Nanobody designs against the flagellar biosynthesis regulator FlaF

Target, FlaF: MSEALLSAQASTPVQPGASAPRPAGVNAYARRRSAKQQEAEVFARATRSLREAMGTDPAPMAVARAVADNRRLWDAVNIAVMDPTNQLPRELRAQIASIARAVLRECGEEKPDLSFIADMNEQVAGGLWS

Starting nanobody, numbered sequentially along the chain rather than by an antibody scheme: EVQLVESGGGLVQPGGSLRLSCTTSTSLSNVELMGWYRQAPGKQRELVASITRRGRTDYADSMKGRFTISRDNARNTVFLEMNNLTTEDTAVYYCNALVLLAGRPASDYWGQGTQVTVSS

Predicted complex (target, then binder):
Amino acid sequence: MSEALLSAQASTPVQPGASAPRPAGVNAYARRRSAKQQEAEVFARATRSLREAMGTDPAPMAVARAVADNRRLWDAVNIAVMDPTNQLPRELRAQIASIARAVLRECGEEKPDLSFIADMNEQVAGGLWS
Amino acid sequence: EVQLVESGGGLVQPGGSLRLSCTTSTSLSNVELMGWYRQAPGKQRELVASITRRGRTDYADSMKGRFTISRDNARNTVFLEMNNLTTEDTAVYYCNALVLLAGRPASDYWGQGTQVTVSS
Repeated sequence: MSEALLSAQASTPVQPGASAPRPAGVNAYARRRSAKQQEAEVFARATRSLREAMGTDPAPMAVARAVADNRRLWDAVNIAVMDPTNQLPRELRAQIASIARAVLRECGEEKPDLSFIADMNEQVAGGLWS
Repeated sequence: EVQLVESGGGLVQPGGSLRLSCTTSTSLSNVELMGWYRQAPGKQRELVASITRRGRTDYADSMKGRFTISRDNARNTVFLEMNNLTTEDTAVYYCNALVLLAGRPASDYWGQGTQVTVSS
């Protein structure tokens, strides 16, 4: 997963301007091992938000929050795989982009399929490309 | 193992139409996402259209309005209707399926591809 994705999920409103906050470039193999744990945590948080919104009698703000969190996550994923310097195989990048587009479209529906989005999150966290 | 069989490619004149089919060896209820991709000579493989298990569709911007993806659950088949074809649509078209079995990460499968050639 690219640096842009990690930045989008780890970002705060206040980012230190003095630091190059993340290593430049994509060293996919080395970063996959280290970044795999970070990616799993990001997807787990996004998935947990969905599960809370799928419970009995969810608060309306919980649904809106879960959809927004997942839209932000998958926007970052889509940007990362569309970057031509991404070191993932071309077929995998195309597949991840297709998943991202499907999730983002679902996030825009009046009644989003939250379980579909959670399934896609779990697929990525489970190592579709590992 | 899931198998995907593509068909319906061929030679067509500009302005013509084709319908591609992708038949799966598993029930479409097990398929989270089906996609059609294409790859022209010397170009990267690109998404053409996708359809989710609930039938929600998505299209690459350049295909909007000309291509339609649909599915027939009874025949375990996903279709790509391609209309108003131009020579720029000449490519090998591949289908891809993300198949989810309960409690496991999804597994992806690709077909072997079907050639579409648009030539006068």

All structures and binding outcomes here were predicted by computation, and none was measured.

Design 1. The R53K/T57S variant was predicted to bind worse than its parent, the starting nanobody, and was dropped. In the binder's CDR2, R53 had formed a salt bridge with target D113 and a hydrogen bond to target S115, while the backbone of T57 bonded to target R105. The variant could not be placed reliably on FlaF. Lysine keeps the charge but lacks arginine's spread of hydrogen-bond donors, and serine may support the backbone differently, so either edit could have been responsible.

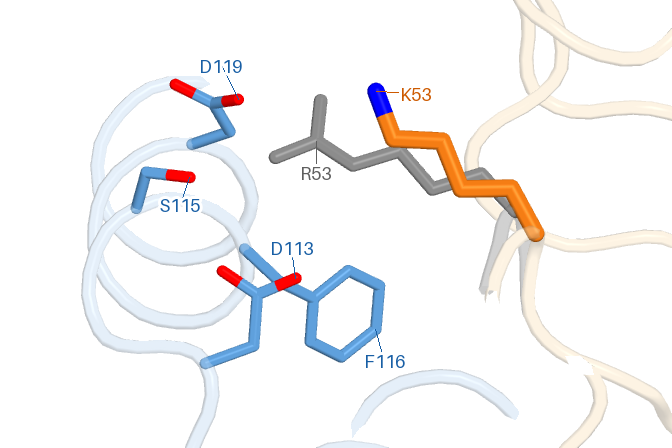
R53K beside target D113, S115, F116 and D119, with the old side chain in gray, the new one in orange and target residues in blue. In every panel, a dashed line is a polar contact in that particular model; only those that persist from model to model count as bonds in the text.

Design 2. With D58N applied, the modelled association with the target weakened, and the parent stayed. D58, in CDR2, had lain against target R101 and formed a salt bridge with it. Asparagine is nearly the same shape but neutral, so the uncertain docking that followed suggests the negative charge mattered.

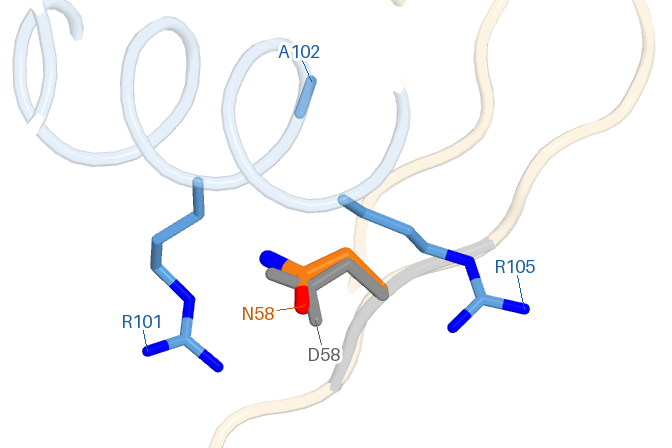
D58N laid onto the parent's pose, near target R101, A102 and R105.

Design 3. Against the parent, N96Y was predicted to leave a poorer binder and was not kept. N96, at the base of CDR3, had only grazed target Q95. No dependable binding position emerged with tyrosine, whose ring may have been too bulky for this spot.

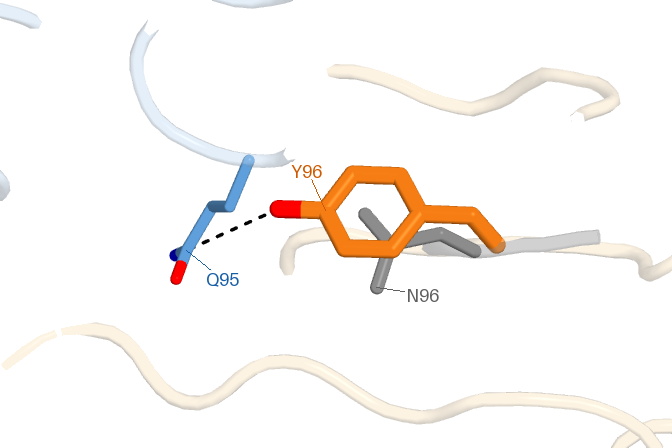
N96Y beside target Q95.

Design 4. When introduced into the parent, S50G impaired predicted binding and was discarded. S50, in CDR2, had made only marginal contact with target S98, yet the glycine variant's position on FlaF was unresolved. So faint a contact does not explain the loss, though glycine may have loosened the binder's own structure.

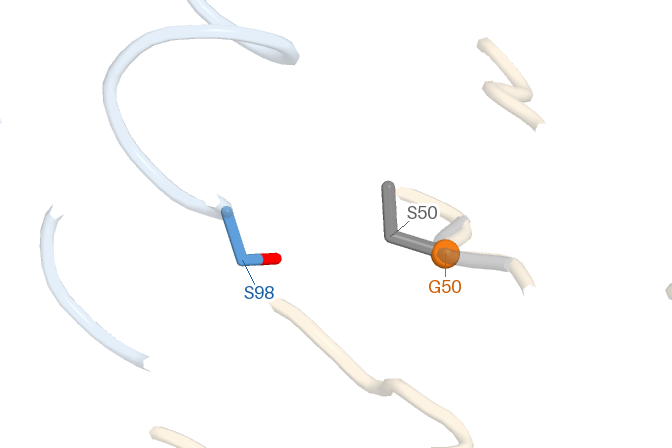
S50G laid onto the parent's pose, near target S98.

Design 5. E32L/R54S was unfavorable for predicted binding, and neither edit was retained. E32, in CDR1, had rested on target M120, close to the like charge of target D119. R54, in CDR2, had formed a salt bridge with target D113. Leucine removed a possible repulsion while serine removed an attraction, but the complex was too uncertain to show what either did.

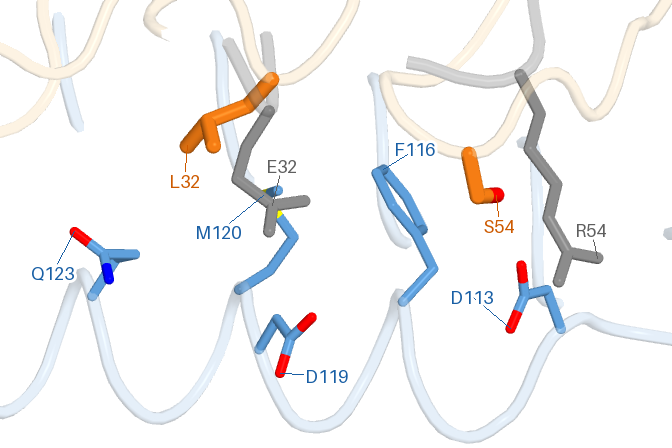
E32L/R54S with target D113, F116, D119, M120 and Q123.

Design 6. The L98T variant brought no clear gain or loss in predicted binding, so the parent stayed. L98, in CDR3, had sat against target I99 and Q123. Threonine gave up I99, touched target M120 and hydrogen-bonded to Q123. In the framework, binder Y37 gained contact with target Q95, and binder R45 formed a salt bridge with target E91. The new interactions may have offset the lost hydrophobic contact.

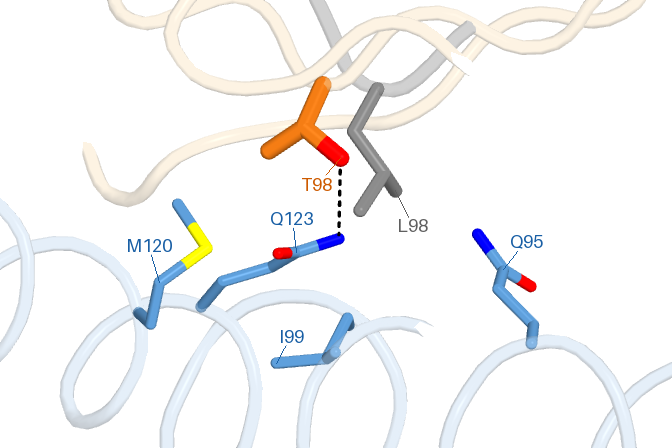
L98T among target Q95, I99, M120 and Q123.

Design 7. With L98Y applied, the hold on the target was expected to weaken, and the edit was rejected. Tyrosine replaced the CDR3 leucine lying against target I99 and Q123, and no reliable docking resulted. Since the smaller threonine had been tolerated, excess size was a likelier cause than polarity.

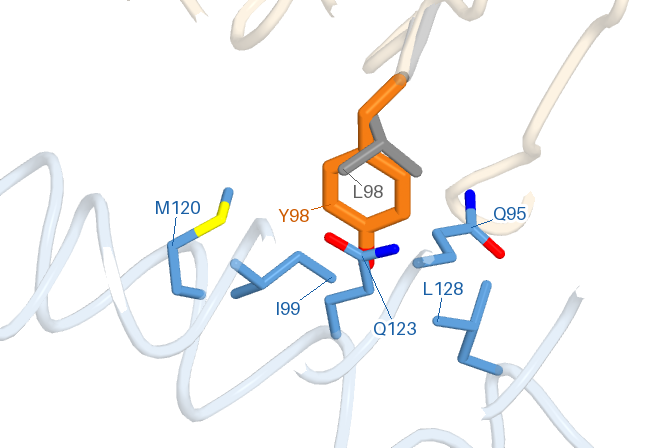
L98Y laid onto the parent's pose, near target Q95, I99, M120 and Q123.

Design 8. Against the parent, N96I/L98R gave a poorer predicted binder and was set aside. In CDR3, isoleucine replaced the polar side chain bordering target Q95, and a long, charged arginine replaced the leucine next to hydrophobic target I99. The variant had no well-defined place on FlaF. Crowding at binder position 98 would fit the tyrosine result, but the edits were not separated.

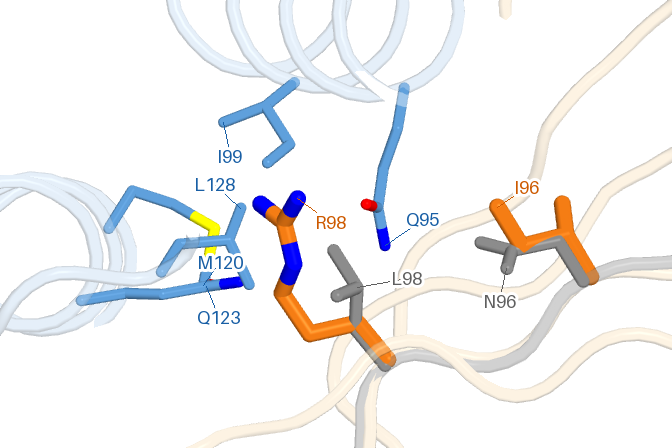
N96I/L98R laid onto the parent's pose, near target Q95, I99, M120 and Q123.

Design 9. In the same parent, S50V impaired modelled binding and was dropped. Valine put a branched, nonpolar group where the CDR2 serine had brushed target S98, and the docking became uncertain. With glycine also unfavorable, serine's small size and hydroxyl may both have mattered, although the contacts did not show how.

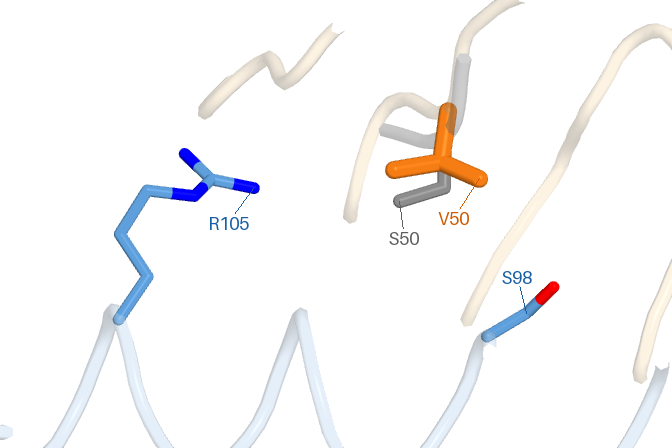
S50V near target S98 and R105.

Design 10. A106L was favorable for predicted binding, and the variant became the parent. A106, in CDR3, had reached only target Q123. Leucine kept that contact and extended to target D119, while binder Y37 gained contact with target Q95. The longer nonpolar side chain probably covered a stretch of helix that alanine had left open.

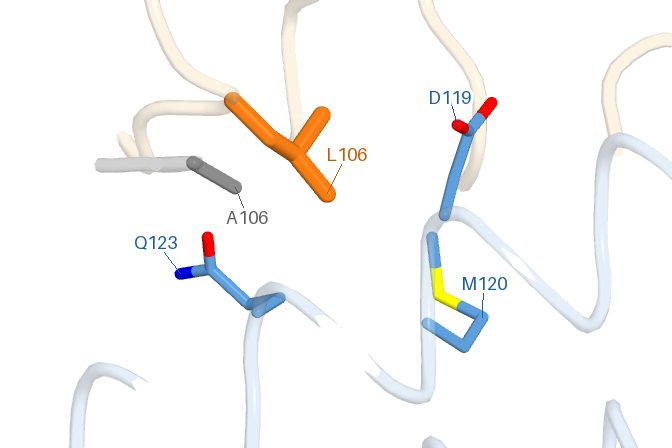
A106L beside target D119, M120 and Q123.

Design 11. The E32Y variant was predicted to bind far worse and was dropped. In the new parent, E32 of CDR1 lay against target F116, D119 and M120. Tyrosine might have suited the hydrophobic residues and relieved the repulsion from D119, yet no trustworthy complex emerged. The contacts did not explain the loss, though the ring may not have fitted this parent's pose.

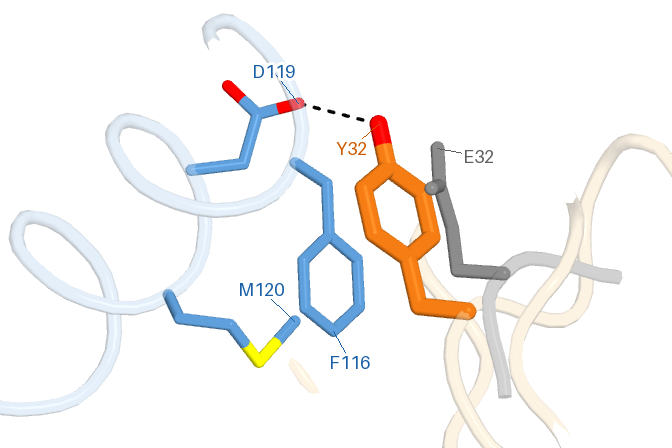
E32Y beside target F116, D119 and M120.

Design 12. With R53F applied, the predicted interaction weakened sharply, and the parent stayed. Phenylalanine could make neither the salt bridge to target D113 nor the hydrogen bond to target S115 that this CDR2 arginine had supplied, and the binder's placement became unreliable. Together with design 1, this suggested a preference for arginine here.

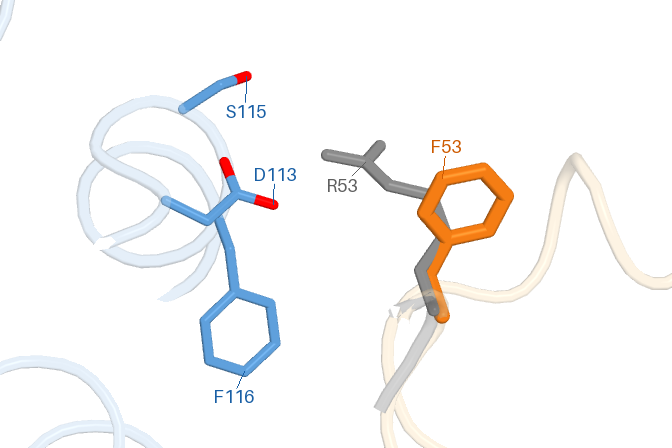
R53F beside target D113, S115 and F116.

Design 13. Against the parent, R56Y was predicted to make a far better binder and was carried forward. R56, in CDR2, had formed salt bridges with target E106 and E109 but also lay against the positive target R105. Tyrosine rested on target A102 and R105 and hydrogen-bonded to E106. The pose shifted: binder E32 moved away from target D119, binder L33 traded target I99 for Q95 and S98, and binder Y37 reached target E91. Easing the like-charge pairings and laying a ring along R105 may have outweighed the lost salt bridges.

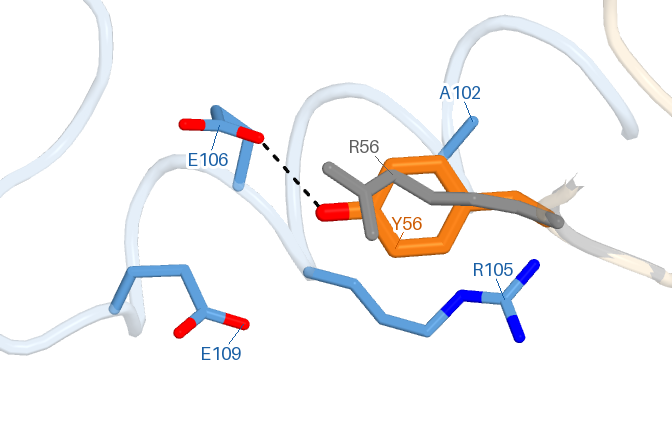
R56Y with target A102, R105, E106 and E109, the old binder laid onto the new pose.

Design 14. When introduced into this parent, E32Y/D108W improved predicted binding, and both edits were kept. In CDR1, E32 had touched only target M120, whereas Y32 lay against target F116, D119 and M120 and hydrogen-bonded to D119. In CDR3, W108 exchanged the aspartate's hydrogen bond to target Q95 for contact with Q95 and target I99.

The pose moved again. Binder L33 returned from target Q95 to I99, binder T52 met target A102, and binder R53 regained its salt bridge with target D113. Binder Y37 left target E91, and binder Q44 lost a hydrogen bond to target R90. Both rings plausibly covered hydrophobic surface, but neither could be credited alone. Since E32Y had fared badly in design 11, its fit probably depended on Y56, W108 or both.

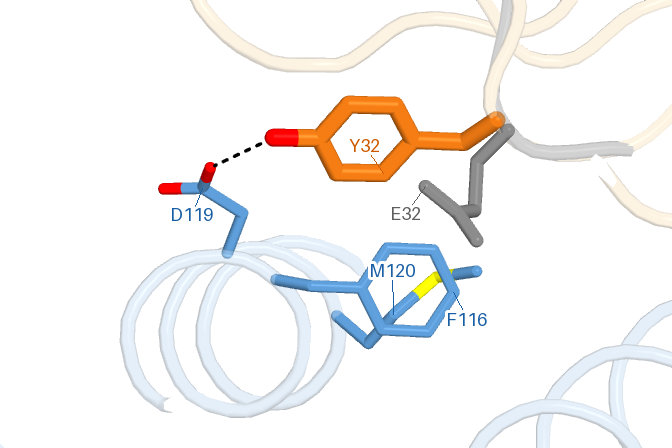
E32Y with target F116, D119 and M120, the old binder laid onto the new pose.

Design 15. P105G was about neutral for predicted binding and was not adopted. Neither proline nor glycine at this CDR3 position made lasting contact with FlaF, and the added backbone freedom seemed to matter little.

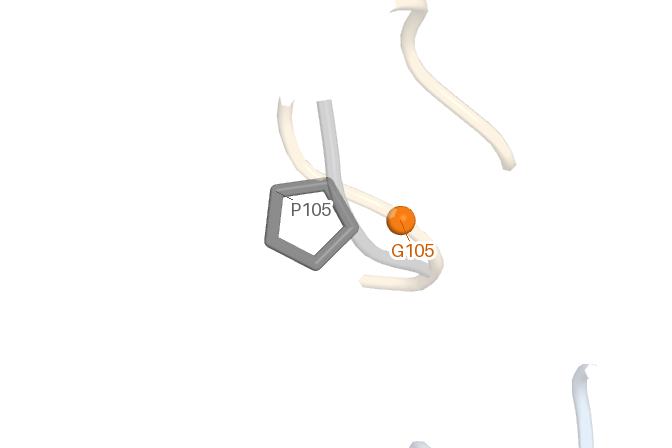
P105G, with no target residue close enough to draw.

Design 16. The V99I/P105G variant showed no clear predicted gain or loss, so the parent stayed. Both CDR3 positions lacked steady target contact before and after the edits, which probably left isoleucine's extra carbon nothing on FlaF to engage.

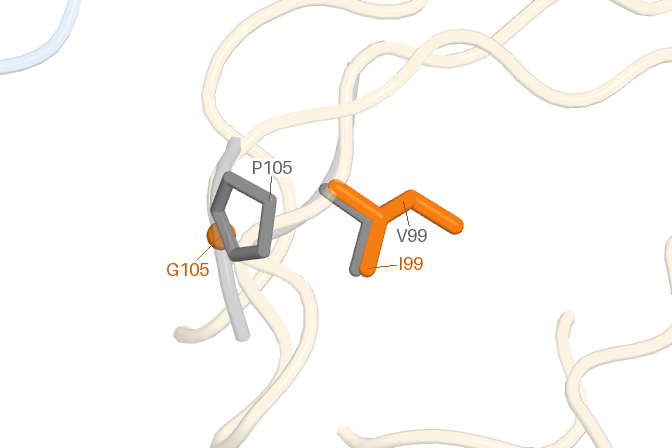
V99I/P105G, with no target residue close enough to draw.

The best overall was design 14, carrying E32Y/R56Y/A106L/D108W. Its interface was modelled with confidence, and it was predicted to bind far better than the starting nanobody.

Final sequence: EVQLVESGGGLVQPGGSLRLSCTTSTSLSNVYLMGWYRQAPGKQRELVASITRRGYTDYADSMKGRFTISRDNARNTVFLEMNNLTTEDTAVYYCNALVLLAGRPLSWYWGQGTQVTVSS

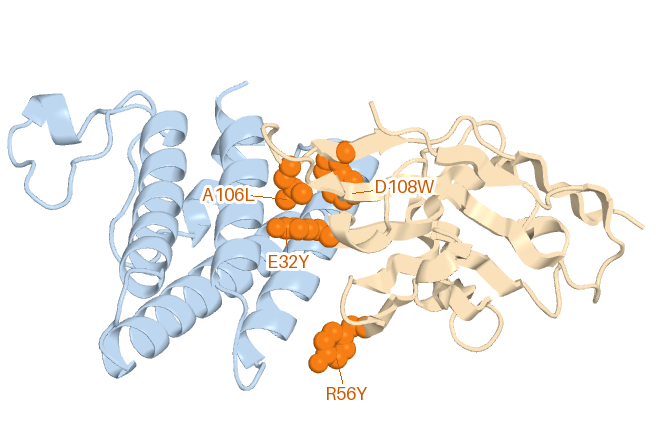
The whole final complex, with the target in pale blue, the binder in pale orange and the side chains that differ from the start as orange spheres.

The predictions favored hydrophobic cover of the FlaF helical surface around I99, F116, M120 and Q123, supplied by binder L33, L98 and L106 and by the aromatic pair Y32/W108. Y32 was favorable only in the company of Y56 and W108. At binder position 56, they favored tyrosine over arginine against target R105, and in the final model it hydrogen-bonded to target E109.

Around that surface, the predictions favored complementary charges. Binder D58 paired with target R101 and R105, binder R53 with target D113, and binder R54, in the final pose, with target E106 and E109. Framework R45 and E46 paired with target E91 and R90, though these positions were never edited.

The predictions argued against neutralizing binder D58, giving up R53, replacing S50 with glycine or valine, and putting bulky side chains at binder positions 96 or 98. They favored keeping the small, polar N96, which ended up hydrogen-bonded to target Q95, and showed no benefit from the edits tried at binder positions 99 and 105.